# Side-chain changes in a minibinder against a Flavobacteriales lipoprotein-sorting protein

The starting design was a helical minibinder of 91 residues, modelled with its first two helices against an outer membrane lipoprotein-sorting protein from Flavobacteriales. All structures and binding effects described here were computed; none were measured.

Target sequence: MRLFLYILFFCAAFSVSAQSSDAKNRMLELLNQLLSTPKYECDITIKIDVKFINMKERTGKMMYHSPEKIDYKIKGFAFLPKNELTSSSTKLLSNDFVAIGLEDQLINNQPCAVIKVIPIDIESTIVAGQFWINNNNEVCKMTFVTKDKGSYTANLFYKNNPFKLPSKAIVTFDVKDQKLPALLTGDLEGYSSEDTFNEVSKGKIEINYFNYTIN

Starting design: NEDEELKKNLKRVLKALHAYFADKMGEGFKKIDKGDEQGEKDVKAYLKVSRKISKKAKKNPNSKEVVDEVVDELDDEETKKDLKSVYDEAQ

Here is the predicted structure of the unmutated complex.
Amino acid sequence: MRLFLYILFFCAAFSVSAQSSDAKNRMLELLNQLLSTPKYECDITIKIDVKFINMKERTGKMMYHSPEKIDYKIKGFAFLPKNELTSSSTKLLSNDFVAIGLEDQLINNQPCAVIKVIPIDIESTIVAGQFWINNNNEVCKMTFVTKDKGSYTANLFYKNNPFKLPSKAIVTFDVKDQKLPALLTGDLEGYSSEDTFNEVSKGKIEINYFNYTIN
Amino acid sequence: NEDEELKKNLKRVLKALHAYFADKMGEGFKKIDKGDEQGEKDVKAYLKVSRKISKKAKKNPNSKEVVDEVVDELDDEETKKDLKSVYDEAQ
């Protein structure tokens, strides 16, 4: 009994420390992948389903230059939406942060490392992020919690892409008193947030990516 | 070069401290999941200490001075002991 307890205590302490060190390194590797992504183009389809707005699927083109410069050409919209997922990830990981390894989880039958990221910079608009990373170093899921804009979750899907670029993204969000749908679409001018968000409301944005051309 | 050794040592110490804080905050999050109110207090406290270290390290490459200054500002004896131990092990 006593020897067994000593072994269990020692193993548990060792495992926790190793997970935390590994978690930091894995997030720094993800940052390097994001920053090393070459310029590219692809076709996209986008569908937005939020309270009071049910936009049918639209087709357009996406031109990636950097995490902070992504251009869109989408029929029926003059405004280009920002890609908050990539920009949020690079901002969160480019400054000091604590990376907390959590218990592994299955996402779509893929074992994933689960890592919670907490920025040390108190001026960050994102106060916490969480990443689910499979054994191919692809992010299958991520969650961001903001100071005052609610939270959102992205589920990402991949098909044979050497640059870890998604084939599909499903973004879901709680938009209570938040402007996330307007930020992502750029087409919600005049939308009343108070009337829309008096109750907890959810939104969904589905993006398919295809015909990648690496420049 | 003494300046390069100080910077390398600081980087090594900060890495060890960030791992320590990740472990402690992870324990705090487990308490939060179980409904233990101490979990939130623990996470906030360790995050605050981590931020204090980071701020001082931006201005002083001497890792011993950074750790000693933060330890002197703390009330929690267990955390003081832990920070000194993490520093010593990182040498």

From binder helix 1, Ala22, Met25 and Phe29 gathered around Ile100 on a target strand, and Phe29 also reached target Lys116 and Ile118. Binder His18 and Asp23 hydrogen-bonded to Lys24 and Ser20, respectively, in a helical part of the target, with His18 also resting on the target loop residue Ile120.

From helix 2, Leu47 lay against target Ile118 and Ser54 hydrogen-bonded to target Asp96. Binder Arg51 leaned on Ile120 and hydrogen-bonded to the target backbone at Pro119 and Ile120.

## Ser54Lys

Ser54Lys was predicted to weaken binding. The serine on helix 2 had hydrogen-bonded to target Asp96, and although lysine might seem a natural partner for an aspartate, this candidate could not be placed reliably on the target. A short hydroxyl side chain may have suited the spacing better than a long, flexible one. The starting design remained the working design.

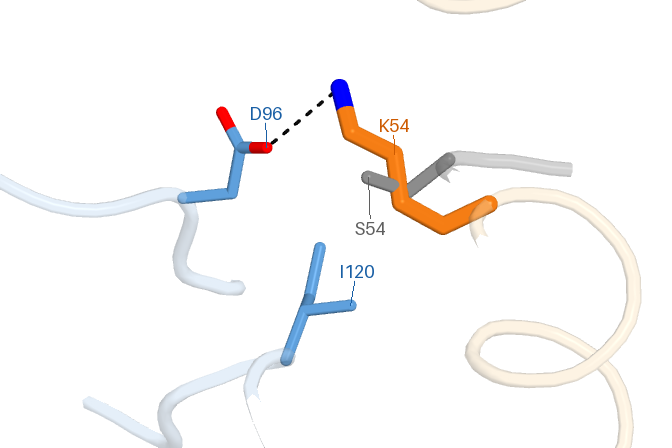
Ser54Lys beside target Asp96 and Ile120, with the old side chain in gray, the new one in orange and target residues in blue. Here and below, any dashes link polar atoms that lie close in one sampled model; some don't hold up in repeat predictions, and the text doesn't count them.

## Met25Leu/Ser54Lys

The model suggested that Met25Leu/Ser54Lys greatly hindered recognition of the target. Met25 had rested on target Ile100 and Ser54 had bonded to target Asp96, but no dependable binding arrangement emerged once both were replaced. The drop was larger than with Ser54Lys alone, hinting that branched leucine fitted less well than flexible methionine. Neither change was kept.

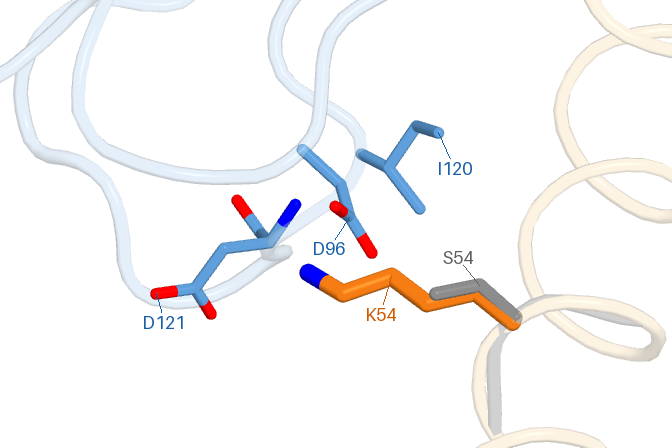
Ser54Lys near target Asp96, Ile120 and Asp121, with the candidate superimposed on the earlier design's pose.

## Ser50Leu

With Ser50Leu, the binder was expected to bind much more strongly. The small polar serine on helix 2 had only grazed target Val98 and Ile120, whereas leucine settled against both. It probably filled a hydrophobic gap between strand and loop, a benefit that outweighed the loss of the hydrogen bond from binder Ser54 to target Asp96. This candidate became the working design.

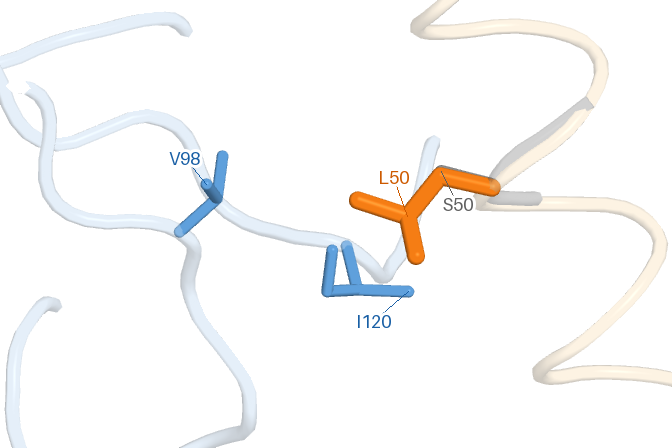
Ser50Leu with target Val98 and Ile120, the old binder superimposed on the new pose.

## Arg51Lys/Lys84Arg

The prediction for Arg51Lys/Lys84Arg was a large loss of binding. In the working design, Arg51 bonded to the target backbone at Pro119 and Ile120 and lay along Ile120 and Ile122. Lysine kept the charge but merely brushed Pro119 and Ile120. Position 84, on binder helix 4, had no lasting target contact with either residue. The loosened hold on the loop was the likelier cause, though this pair could not separate the two changes. Both were dropped.

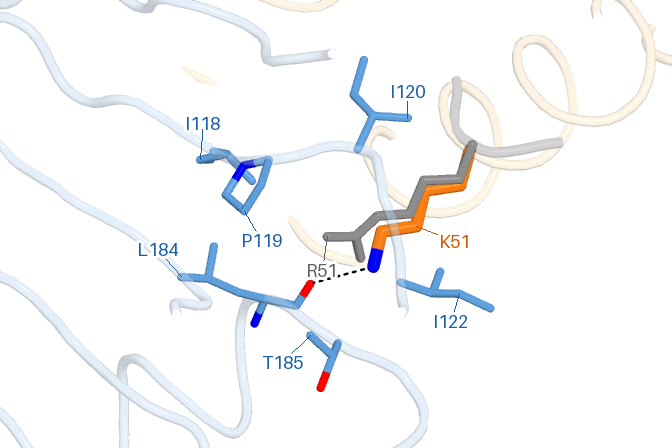
Arg51Lys among target Ile118, Pro119, Ile120, Ile122, Leu184 and Thr185.

## Ala45Phe

The model indicated that Ala45Phe had little effect on recognition. Neither alanine nor phenylalanine at this helix 2 position engaged the target consistently, so the added hydrophobic surface apparently had nothing to bind. The working design stayed as it was.

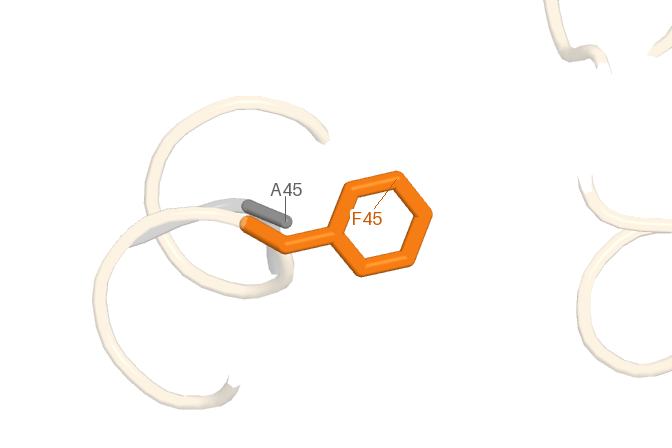
Ala45Phe on the binder, with no target residue near enough to be drawn.

## Glu40Gln/Leu50Ile

With Glu40Gln/Leu50Ile, the binder was predicted to bind less strongly. Position 40 on helix 2 made no regular target contact before or after, and Ile50 met target Val98 and Ile120 as leucine had, so the contacts did not explain the decline. Isoleucine branches closer to the backbone and is less favorable in helices, but removing the charge at position 40 could also have mattered. The pair was set aside.

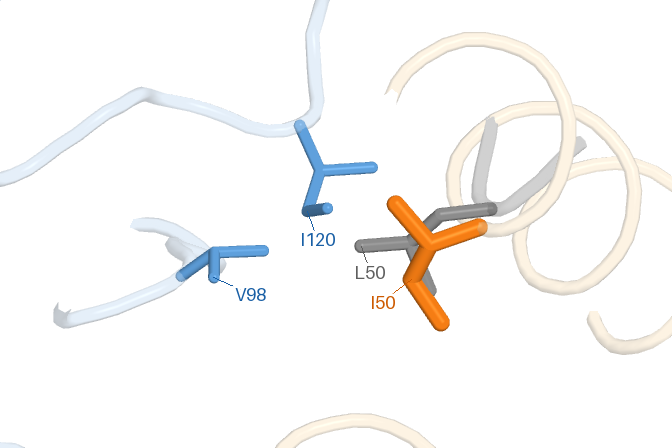
Leu50Ile next to target Val98 and Ile120.

## Lys44Glu

Lys44Glu was computed to weaken binding. Neither side chain at this helix 2 position held a persistent contact with the target. Reversing the charge may have altered longer-range electrostatics or the helix itself, but the contacts offered no explanation. Lys44 was retained.

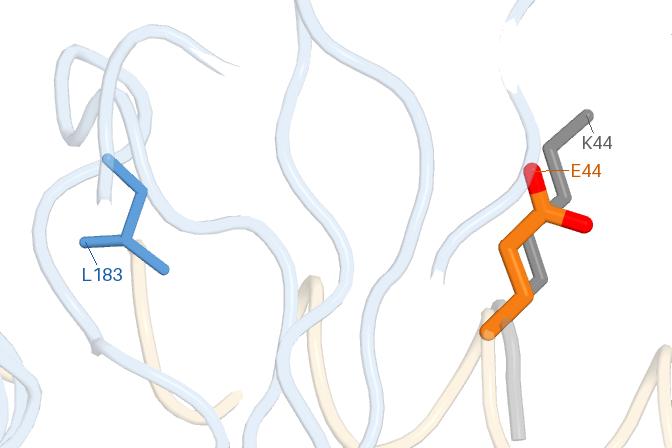
Lys44Glu with target Leu183.

## His18Glu/Ala45Phe

The model suggested that His18Glu/Ala45Phe enhanced recognition. In the working design, His18 rested on target Ile120 but no longer showed its original hydrogen bond to target Lys24. Glutamate formed a salt bridge with that lysine, while Phe45 again had no stable target contact. Because Ala45Phe alone had been about neutral in the same background, the gain most plausibly came from the new charge pair. Both changes joined Ser50Leu in the working design.

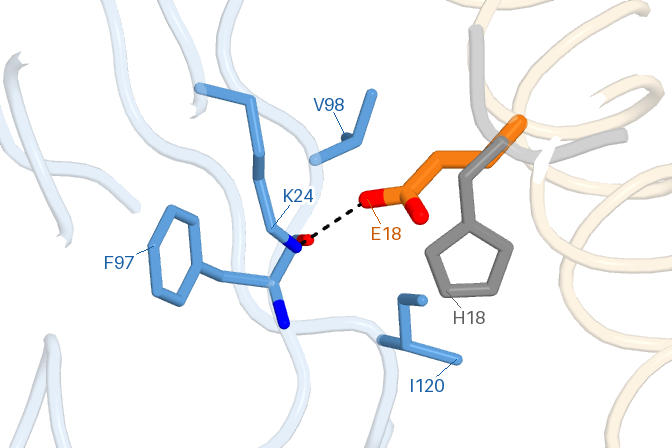
His18Glu with target Lys24, Phe97, Val98 and Ile120.

## Glu18Leu/Phe29Arg

A binder carrying Glu18Leu/Phe29Arg was expected to bind far less strongly. The changes removed both the partner of target Lys24 and the aromatic ring that had covered target Ile100, Leu102, Lys116 and Ile118, and the model found no convincing placement. Arginine would seem ill suited to a largely hydrophobic patch that already holds a lysine, but its share of the damage was not isolated. Neither change was carried forward.

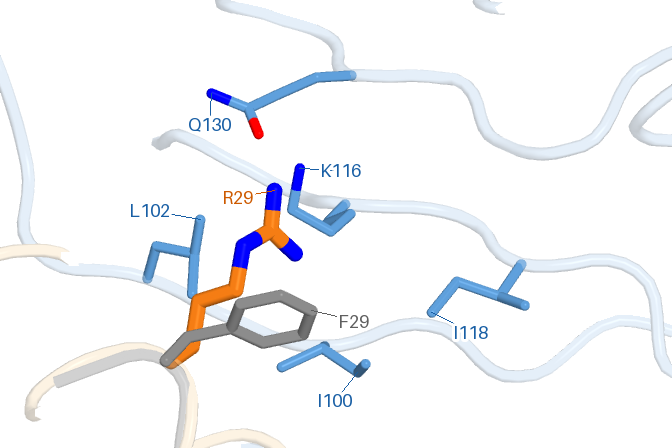
Phe29Arg near target Ile100, Leu102, Lys116, Ile118 and Gln130, with the candidate superimposed on the earlier design's pose.

## Ala22Glu

Ala22Glu weakened predicted binding. The helix 1 alanine had been in light contact with target Val98, Ala99 and Ile100. Glutamate pressed against Val98 and Ala99 and hydrogen-bonded to the Ala99 backbone, and binder Glu40 gained a salt bridge to target Lys179.

In exchange, binder Asp23 lost its bond to target Ser20, and binder Leu50 came away from Val98. The larger side chain seemed to make room for itself at the expense of more useful contacts, so alanine stayed.

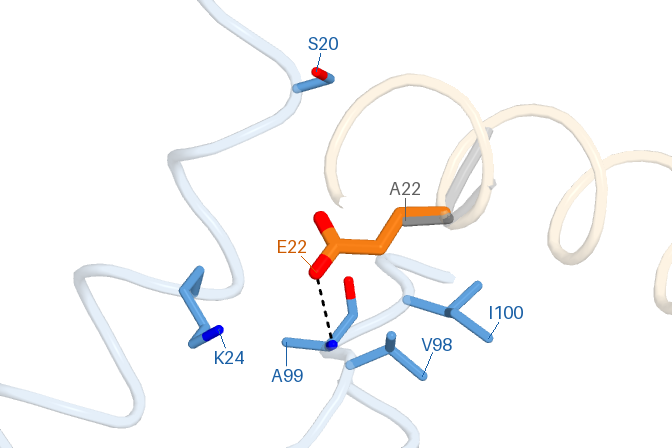
Ala22Glu with target Ser20, Lys24, Val98, Ala99 and Ile100, the old binder superimposed on the new pose.

## Glu18Ile

According to the model, Glu18Ile hindered recognition. Isoleucine traded the salt bridge with target Lys24 for a hydrophobic contact with target Ile120, and binder Met25 and Leu50 both lost their hold on target Val98. The new contact apparently could not repay those losses, and the working design kept Glu18.

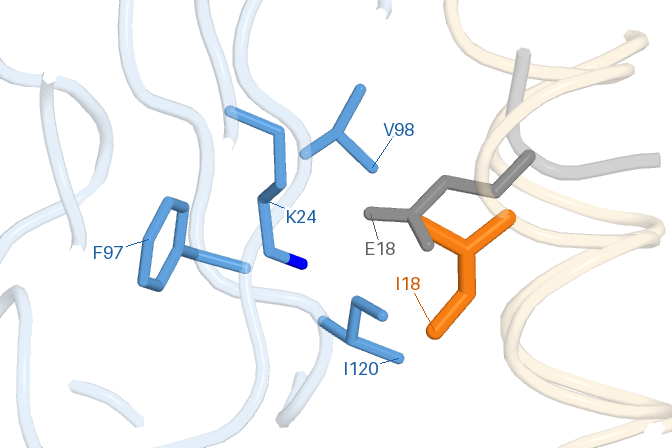
Glu18Ile beside target Lys24, Phe97, Val98 and Ile120.

## Arg51Lys

With Arg51Lys alone, the binder was predicted to bind less strongly. Lysine still lay against target Ile120, but it lost Ile122 and the backbone hydrogen bonds at Pro119 and Ile120. Positive charge was evidently not enough. Arginine's longer reach and flat guanidinium group, which can donate hydrogen bonds to neighboring carbonyls, probably suited this loop better. The change was not adopted.

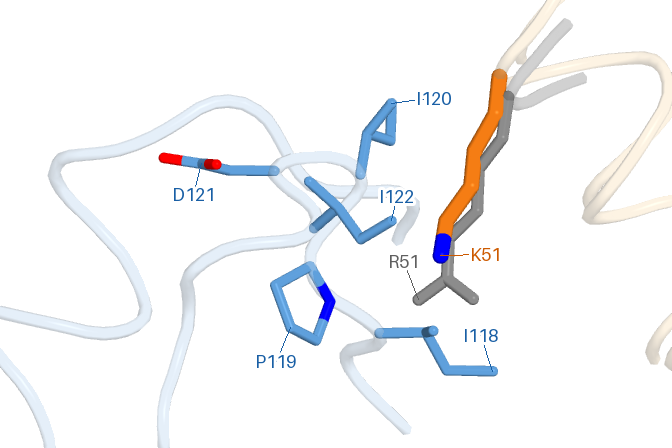
Arg51Lys along target Ile118, Pro119, Ile120, Asp121 and Ile122.

## Ala19Lys/Arg51Lys

Ala19Lys/Arg51Lys was expected to weaken binding. On helix 1, Ala19 had only skimmed target Ser20, and its replacement reached target Ser21. Lys51 again kept only the contact with target Ile120. The outcome resembled that of Arg51Lys alone, suggesting that the added contact did not make up for the lost hold on the loop. The working design was unchanged.

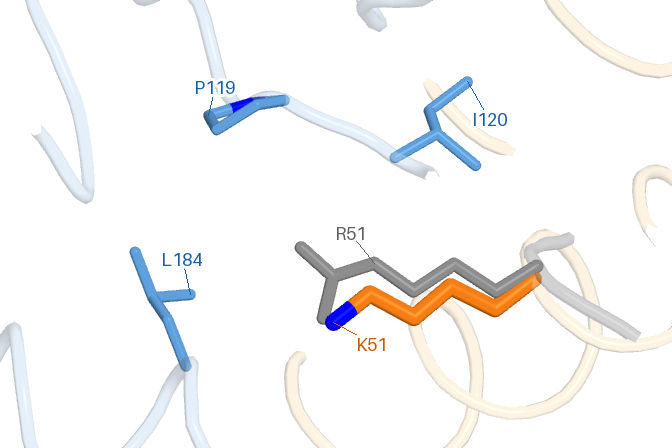
Arg51Lys with target Pro119, Ile120 and Leu184, the old binder superimposed on the new pose.

## Glu18Leu

The model suggested that Glu18Leu severely hindered recognition. Leucine gave up the salt bridge and made only glancing contact with target Lys24, Phe97, Val98 and Ile120. Unlike isoleucine, it gained no firm hydrophobic contact in return, which may explain the larger penalty. This also meant that the poor showing of Glu18Leu/Phe29Arg could not be pinned on the arginine. Glu18 stayed.

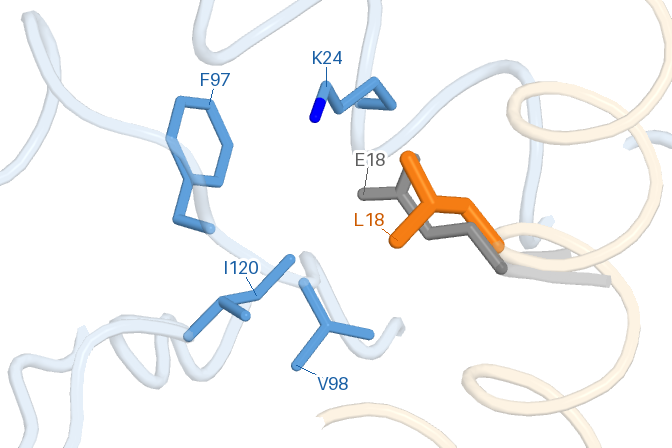
Glu18Leu among target Lys24, Phe97, Val98 and Ile120.

## Arg51Asp

With Arg51Asp, the binder was computed to bind much less strongly. Where arginine had anchored helix 2 to target Pro119, Ile120 and Ile122, this candidate yielded no trustworthy pose. Aspartate is short and cannot ordinarily donate hydrogen bonds to backbone carbonyls, and nearby target Asp121 may have repelled it. It was rejected.

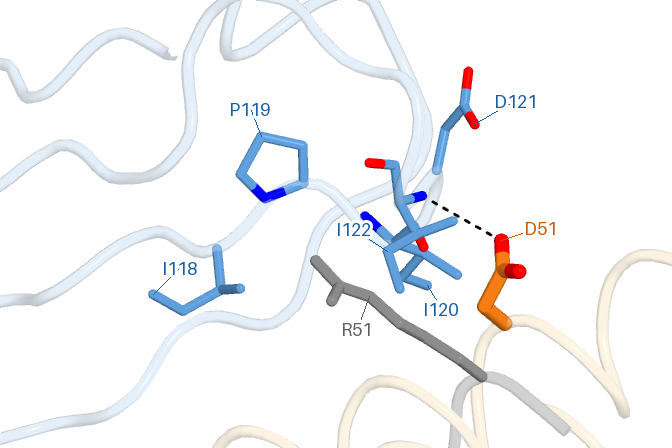
Arg51Asp with target Ile118, Pro119, Ile120, Asp121 and Ile122.

## Ala22Leu

Ala22Leu was predicted to weaken binding sharply. Alanine's faint contact with target Val98, Ala99 and Ile100 might have suggested a gap to fill, as at binder position 50, but with leucine the model could not settle on a binding position. Taken with Ala22Glu, this pointed to a shortage of room for larger side chains, whether charged or hydrophobic. Ala22 was retained.

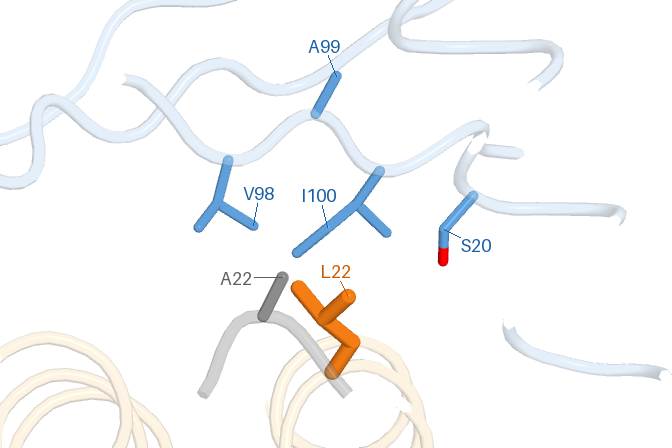
Ala22Leu beside target Ser20, Val98, Ala99 and Ile100.

## Arg51Tyr

In the model, Arg51Tyr greatly hindered recognition. Tyrosine preserved the contacts with target Ile120 and Ile122 but lost the backbone hydrogen bonds, and the binder shifted. Its Met25 gained a contact with target Ile118, while its Asp23, Leu47 and Leu50 parted from target Ser20, Ile118 and Val98, respectively. Arginine's hydrogen bonds thus appeared to help position the whole interface, and the change was discarded.

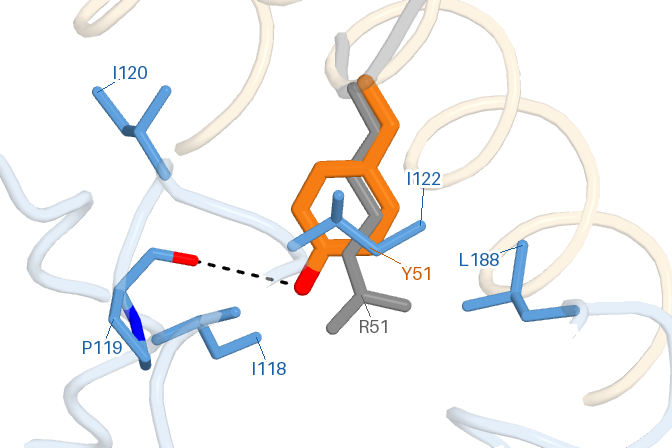
Arg51Tyr with target Ile118, Pro119, Ile120, Ile122 and Leu188, the old binder superimposed on the new pose.

## The final design

The best design overall carried His18Glu/Ala45Phe/Ser50Leu. It was predicted to bind far more strongly than the starting design, and its interface was modelled with confidence.

Final sequence: NEDEELKKNLKRVLKALEAYFADKMGEGFKKIDKGDEQGEKDVKFYLKVLRKISKKAKKNPNSKEVVDEVVDELDDEETKKDLKSVYDEAQ

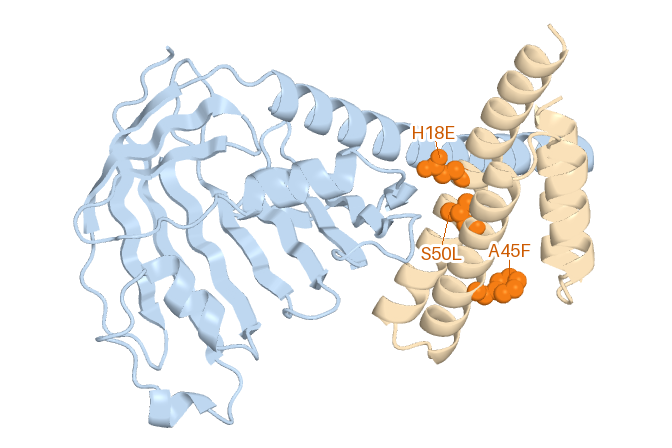
The whole final complex, with the target in pale blue, the binder in pale orange and the side chains that differ from the start as orange spheres.

## What this target wants from a binder

The predictions favored hydrophobic cover over the target's strands and adjoining loop. Leucine at binder position 50, spanning target Val98 and Ile120, gave the largest gain. Binder Met25 lay on target Val98 and Ile100, Phe29 on the patch of Ile100, Leu102, Lys116 and Ile118, and Leu47 on Ile118. The case for those three side chains was less direct, since Met25 and Phe29 were changed only in pairs and Leu47 was never varied.

Around that cover, the predictions favored specific polar partners. Binder position 51 did best with arginine bonded to the target loop's backbone, and lysine, aspartate and tyrosine all fell short. Position 18 did best with glutamate opposite target Lys24, and worse with isoleucine or leucine. Binder Asp23 supplied a hydrogen bond to target Ser20, though its worth was not tested directly.

The predictions argued for keeping binder position 22 small, and against lysine at 54 or glutamate at 44. Phe45 was tolerated but showed no benefit alone. Added bulk was favored where it seemed to fill a hydrophobic gap, and was best avoided where helix 1 already lay close to the target strand.